A binder for this site on the ABM domain-containing protein faces a mixed surface. Valine, methionine and phenylalanine side chains lie among amides and acids, so covering the nonpolar parts risks taking water away from their polar neighbours. All effects on binding described here, and all structures, are computed rather than measured.

Target sequence: MTNYDESTPFLLIARVQVKPGKVDEYIALAKATDEAVKASEPGMLHHTFDQDPDDPLKFVWSEVYKDDQAFLTHVSNPPVQDYVAKHQPLADDFRLEVYGTVGSECRAMMENFPVKIFETKFGYTRV

Starting minibinder: LEELIRTYEEIVRDLEEIVRVAEAAKAAAGLTDDTEPPDSRYSRFMARFYLTLLQIELRRAREQQ

The two are predicted to dock like this:
Amino acid sequence: MTNYDESTPFLLIARVQVKPGKVDEYIALAKATDEAVKASEPGMLHHTFDQDPDDPLKFVWSEVYKDDQAFLTHVSNPPVQDYVAKHQPLADDFRLEVYGTVGSECRAMMENFPVKIFETKFGYTRV
Amino acid sequence: LEELIRTYEEIVRDLEEIVRVAEAAKAAAGLTDDTEPPDSRYSRFMARFYLTLLQIELRRAREQQ
């Protein structure tokens, strides 16, 4: 019987408000980070950087993690830490939405940013 | 492993002070998360982020002793 816990997949949306005039620089940074994540994180099952259709300064990272450990690997991965440091002067806002059931370590990391965590009631992930 | 734990303990103490000072400065200015200037808010979030990451790594390292 499948339970939702720290060993089940979850979806994370990171919403970014990019500063006026910084979009090209932000996209270049984001693309380099995406390539590094793709090369080094087999637990990142989906990783895209998507632009808001109504506001060219708004973007989201859309991410599916295999499990909690995949997220902890992601946040401690050096190219991801490099992105976090470098994106700061390019953005006005960075906030998270999480769809899934996560353990206490992941929750502690996520709660360092503005975050809303929607705990899974039911469903499935085909991976 | 003992040397890694000692190093993390030192860094955690330094980060705890950095976070404490930043939170105190925000409170002294009467700011909320919504009224705090974005660069200051983000810098404070990043300090807490690294502190939390190292606390997790320190706890896991201690559990391996």

The 65-residue binder meets the target through its second helix. Every residue named below with a number above 65 belongs to the target, and the rest to the binder. Each candidate is made from, and compared with, the working design, meaning the best so far.

## Candidate 1: positions 49 and 50

Lysine goes in place of Phe49, which touches the target's Val75, Met109 and Phe113, and alanine in place of Tyr50, which rests on Gln81. The pair underperforms in silico and yields no reliable binding geometry. Lost aromatic packing is a likely cause, though the two effects cannot be separated here.

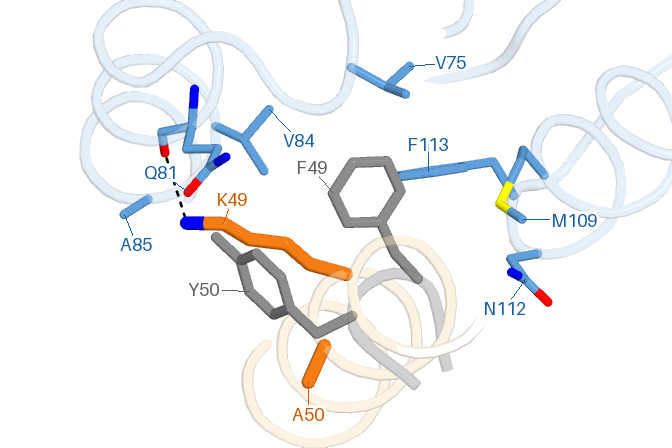
Lysine in place of Phe49 and alanine in place of Tyr50, with old side chains gray, new ones orange, and target residues, including Val75, Gln81 and Phe113, blue. Dashes in these pictures mark polar contacts in a single prediction; the text follows the consensus of the predictions, so the two can differ.

## Candidate 2: positions 53 and 60

This candidate has phenylalanine in place of Leu53 and proline in place of Arg60. The leucine contacts Ser76 and Met109, while the arginine hydrogen-bonds to Gln69 and pairs with Glu105. Together the edits are predicted to be damaging. The binder's placement becomes uncertain, perhaps through crowding, lost polar bonds or helix distortion.

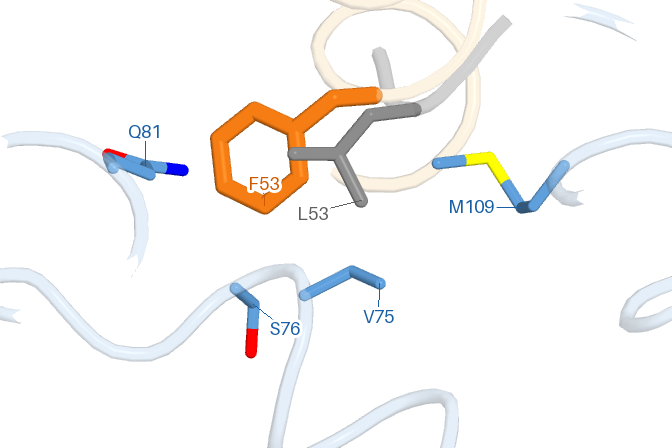
Phenylalanine in place of Leu53, with target Val75, Ser76, Gln81 and Met109.

## Candidate 3: position 59

Proline stands in place of Arg59, a salt-bridge partner of Glu105. The edit is expected to reduce affinity. No dependable complex emerges, plausibly because proline both removes the charge and interrupts helical hydrogen bonding.

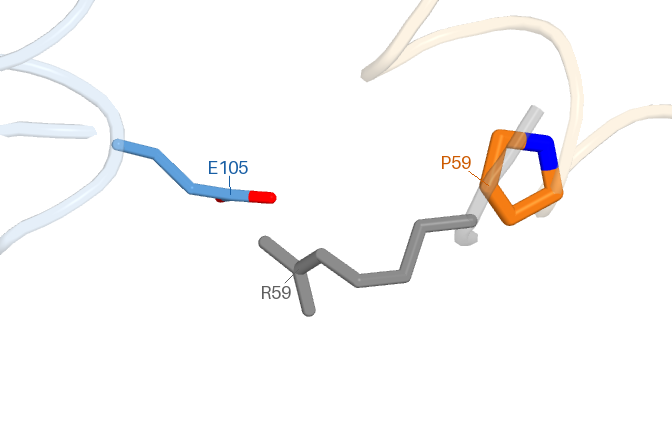
Proline in place of Arg59, with target Glu105.

## Candidate 4: position 42

The edit is tryptophan in place of Tyr42, which lies against Gln88 and Phe94. It outperforms the start by a wide margin in silico and becomes the working design. Tryptophan keeps both contacts and adds Val84, His87 and Phe113, suggesting that its double ring covers surface that tyrosine cannot reach.

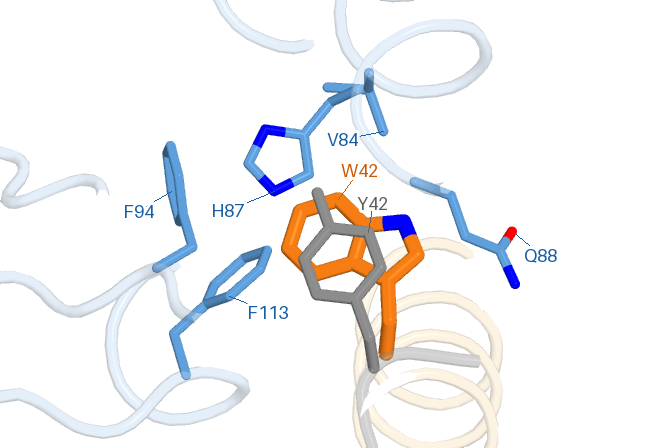
Tryptophan in place of Tyr42, with target Val84, His87, Gln88, Phe94 and Phe113.

## Candidate 5: position 52

Isoleucine goes in place of Thr52, which touches Ala108 and Met109 and hydrogen-bonds to Asn112. Predicted affinity is about the same, and threonine stays. Isoleucine trades the hydrogen bond for packing against Asn112. Elsewhere Phe45 gains contacts and Trp42 loses some, so the changes may cancel.

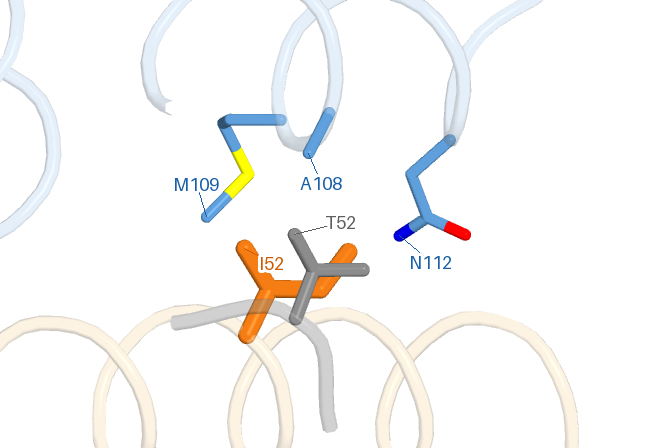
Isoleucine in place of Thr52, with target Ala108, Met109 and Asn112.

## Candidate 6: position 45

Here arginine stands in place of Phe45, whose ring meets Phe113 and Pro114. The edit is expected to enhance affinity greatly and is carried forward. Arginine rests on Pro114, and packing against Asn112 passes from Arg48 to Phe49. A polar tip may suit this spot better than a ring, but no new salt bridge appears, and the contacts do not explain so large a gain.

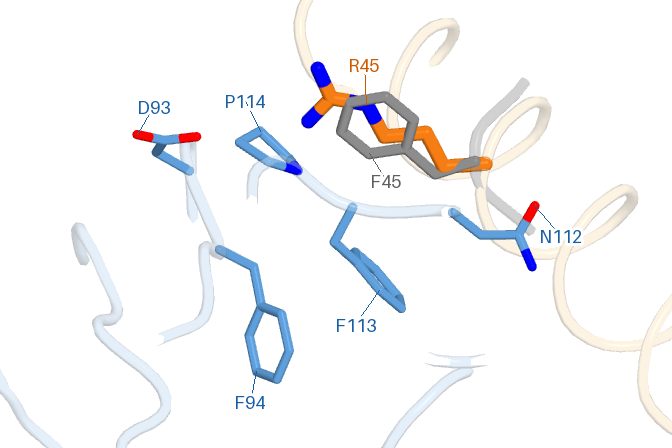
Arginine in place of Phe45, with target Asp93, Phe113 and Pro114.

## Candidate 7: position 45

Tryptophan is tried in place of Arg45, the neighbour of Pro114. It underperforms in silico, so arginine remains. The ring touches Phe113 and Pro114, as phenylalanine does, while Phe49 loses Asn112 and polar contacts shift elsewhere. With both aromatics trailing arginine, ring packing seems not to be what this position needs.

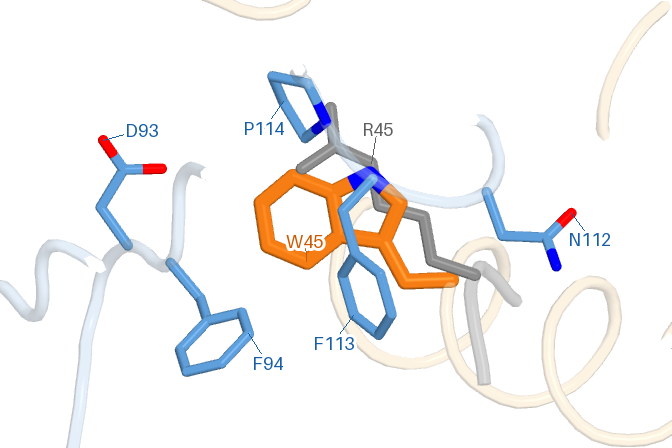
Tryptophan in place of Arg45, with target Asn112, Phe113 and Pro114.

## Candidate 8: position 49

Lysine in place of Phe49 now comes alone, at a ring that contacts Val75, Met109, Asn112 and Phe113. It is predicted to be severely damaging. The binder finds no convincing position, probably because a charge is costly to bury among largely nonpolar residues.

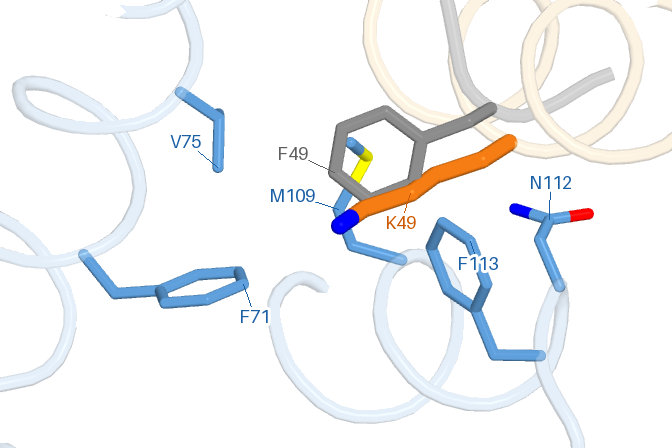
Lysine in place of Phe49, laid onto the earlier design's pose with target Val75, Met109 and Phe113.

## Candidate 9: position 38

Serine goes in place of Pro38, which has no consistent target contact at this stage. The edit is predicted to be tolerated without benefit, and proline stays. Serine makes no lasting contact either, which likely accounts for the indifference.

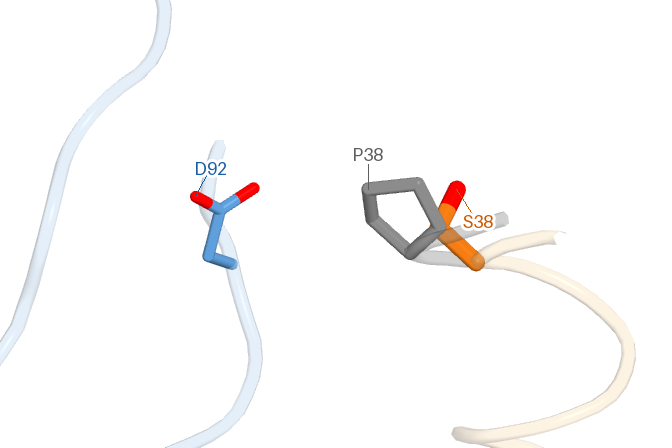
Serine in place of Pro38, with target Asp92.

## Candidate 10: position 49

This candidate puts histidine in place of Phe49, amid Val75, Met109, Asn112 and Phe113. Affinity is expected to fall sharply. The modelled complex is too uncertain to read, but a smaller, more polar ring appears a poor substitute on this greasy patch.

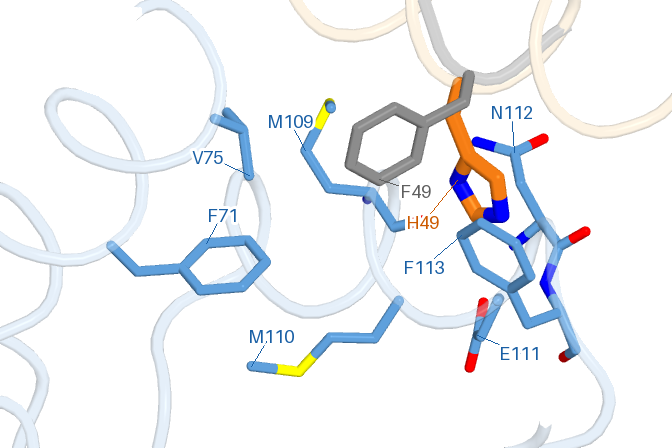
Histidine in place of Phe49, laid onto the earlier design's pose with target Val75, Met109 and Phe113.

## Candidate 11: position 56

Arginine stands in place of Ile56, which lies against Glu105 and Met109. The candidate underperforms badly in silico and has no trustworthy docked arrangement. Despite the nearby acid, the position probably needs compact nonpolar packing more than a positive charge.

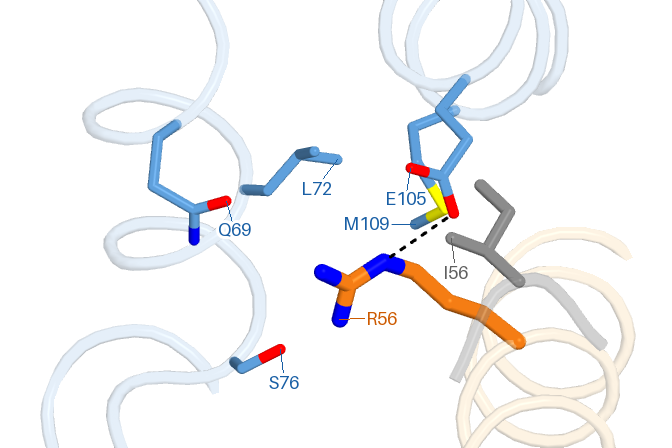
Arginine in place of Ile56, with target Leu72, Glu105 and Met109.

## Candidate 12: position 49

Methionine is tried in place of Phe49, again at the contact with Val75, Met109, Asn112 and Phe113. It is expected to reduce affinity, though less than lysine or histidine alone. Methionine keeps all those partners except Val75, suggesting that hydrophobicity preserves the fit while the broad phenyl ring completes it.

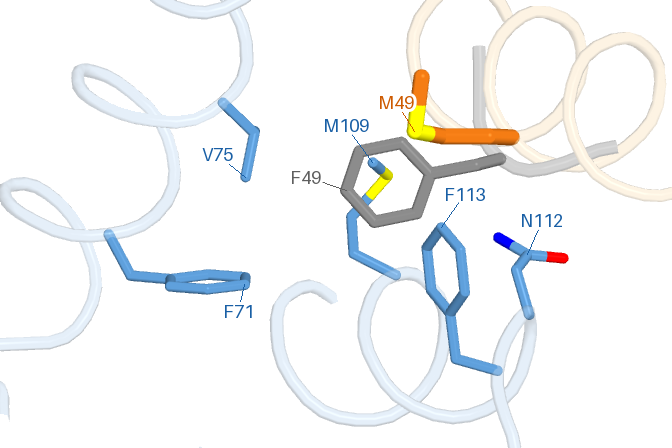
Methionine in place of Phe49, with target Val75, Met109, Asn112 and Phe113.

## Candidate 13: positions 46 and 54

Valine goes in place of Met46, which touches Val84 and Phe113, and tyrosine in place of Leu54, which has no regular target partner. The pair is predicted to be advantageous, and both edits enter the working design. Valine contacts only Val84, while tyrosine just grazes Gln81. A shorter side chain may fit better between Trp42 and Phe49, but neither edit can be credited separately.

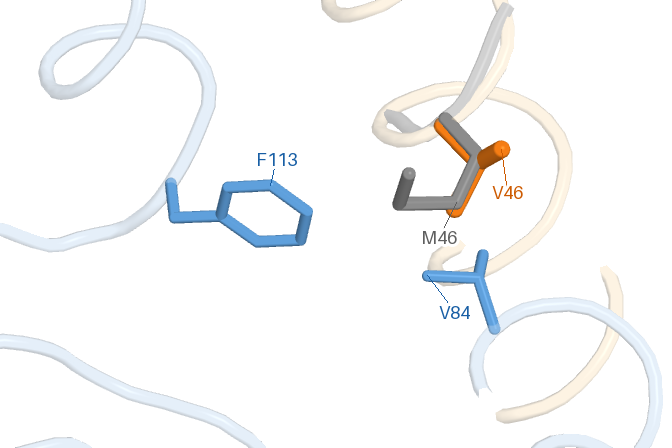
Valine in place of Met46, with target Val84 and Phe113.

## Candidate 14: position 48

The edit is leucine in place of Arg48, now only in glancing contact with Asn112. In silico it performs about equally, so arginine is kept. Leucine lies against Asn112 and forms a backbone hydrogen bond with it, Asp39 bonds to Gln88, and Phe49 reaches Phe71. These added contacts bring no evident benefit.

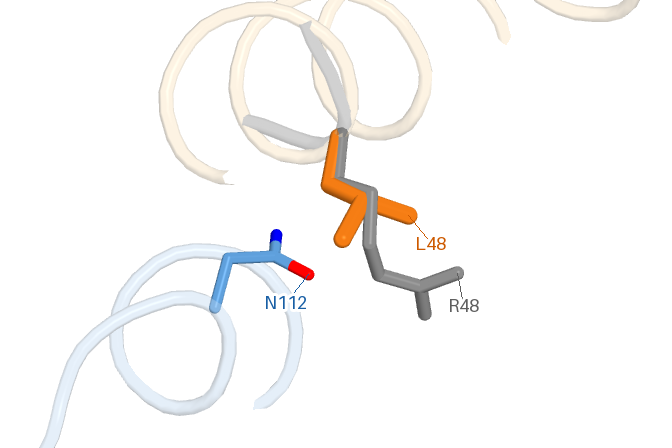
Leucine in place of Arg48, with target Asn112.

## Candidate 15: position 50

Serine stands in place of Tyr50, whose side chain meets Gln81. The prediction is that this is damaging. Serine holds no persistent contact, and Leu53 loses its contact with Val75, so tyrosine's bulk may support neighbouring packing as well as its own.

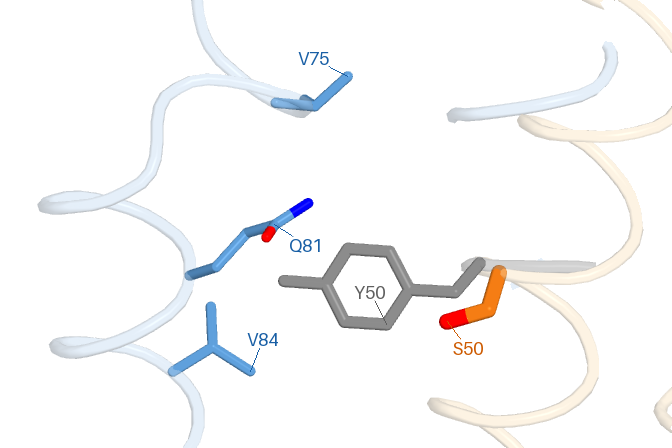
Serine in place of Tyr50, with target Val75, Gln81 and Val84.

## Candidate 16: positions 46 and 48

Isoleucine goes in place of both Val46, which touches Val84, and Arg48, which brushes Asn112. The combination underperforms in silico. Ile46 adds Phe113, Ile48 settles against Asn112, and Phe49 and Tyr50 also gain contacts. Nothing in this pattern explains the loss or assigns it to one edit.

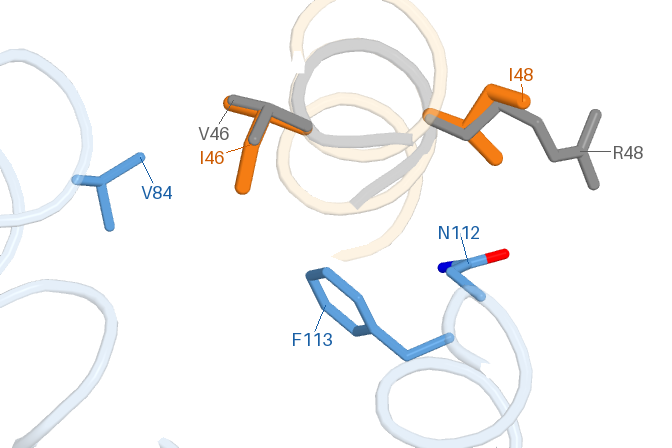
Isoleucine in place of Val46 and Arg48, with target Val84, Asn112 and Phe113.

## Candidate 17: position 41

Tryptophan is tried in place of Arg41, which hydrogen-bonds to the backbone of Asp92. Reduced affinity is expected, and arginine stays. The ring lies on Phe94 and Pro114, but the Asp92 bond disappears, as does one between Ser43 and Gln88. The new packing apparently fails to repay those polar losses.

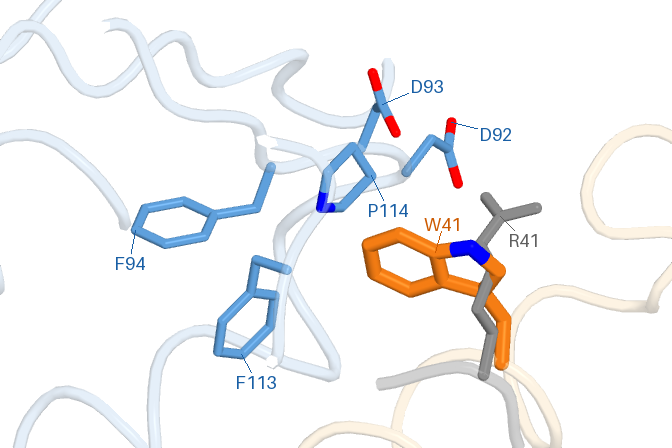
Tryptophan in place of Arg41, with target Asp92, Phe94 and Pro114.

## What the target favors

The best design overall is candidate 13: LEELIRTYEEIVRDLEEIVRVAEAAKAAAGLTDDTEPPDSRWSRRVARFYLTLYQIELRRAREQQ

It carries tryptophan in place of Tyr42, arginine in place of Phe45, valine in place of Met46 and tyrosine in place of Leu54. It far outperforms the start in silico, and its interface is modelled with confidence.

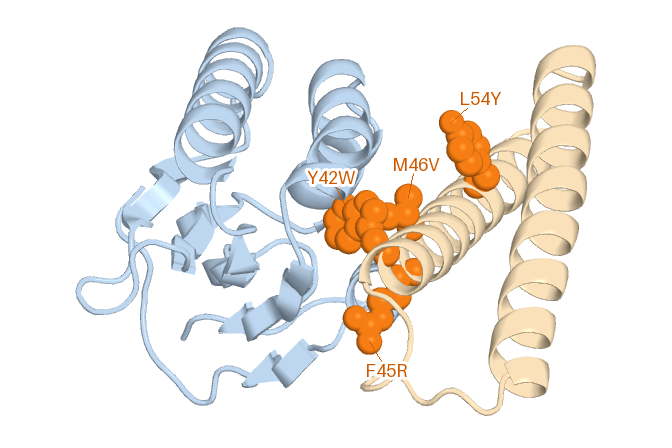
The final complex, with the target pale blue, the binder pale orange and side chains that differ from the start as orange spheres.

The predictions favor a helix with a nonpolar middle and polar contacts at either end. Tryptophan suits binder position 42, spanning the target from Val84 to Phe94 and Phe113, and phenylalanine suits 49, against Val75, Met109 and Phe113. Tyr50 and Ile56 extend this face, along with Leu53, which is never edited alone. Position 45 does better with arginine than with either aromatic tried, and Val46 is favored in combination with Tyr54.

At the ends, the predictions support keeping Arg41 at the backbone of Asp92 and an unbroken helix presenting Arg59 and Arg60 to Glu105, although proline edits cannot isolate the value of those charges. Positions 38, 48 and 52 each tolerate the single edit tried. The models argue against charged or polar side chains at 49, arginine at 56, serine at 50, prolines well inside the binding helix, and giving up the hydrogen bonds around position 41 for extra packing.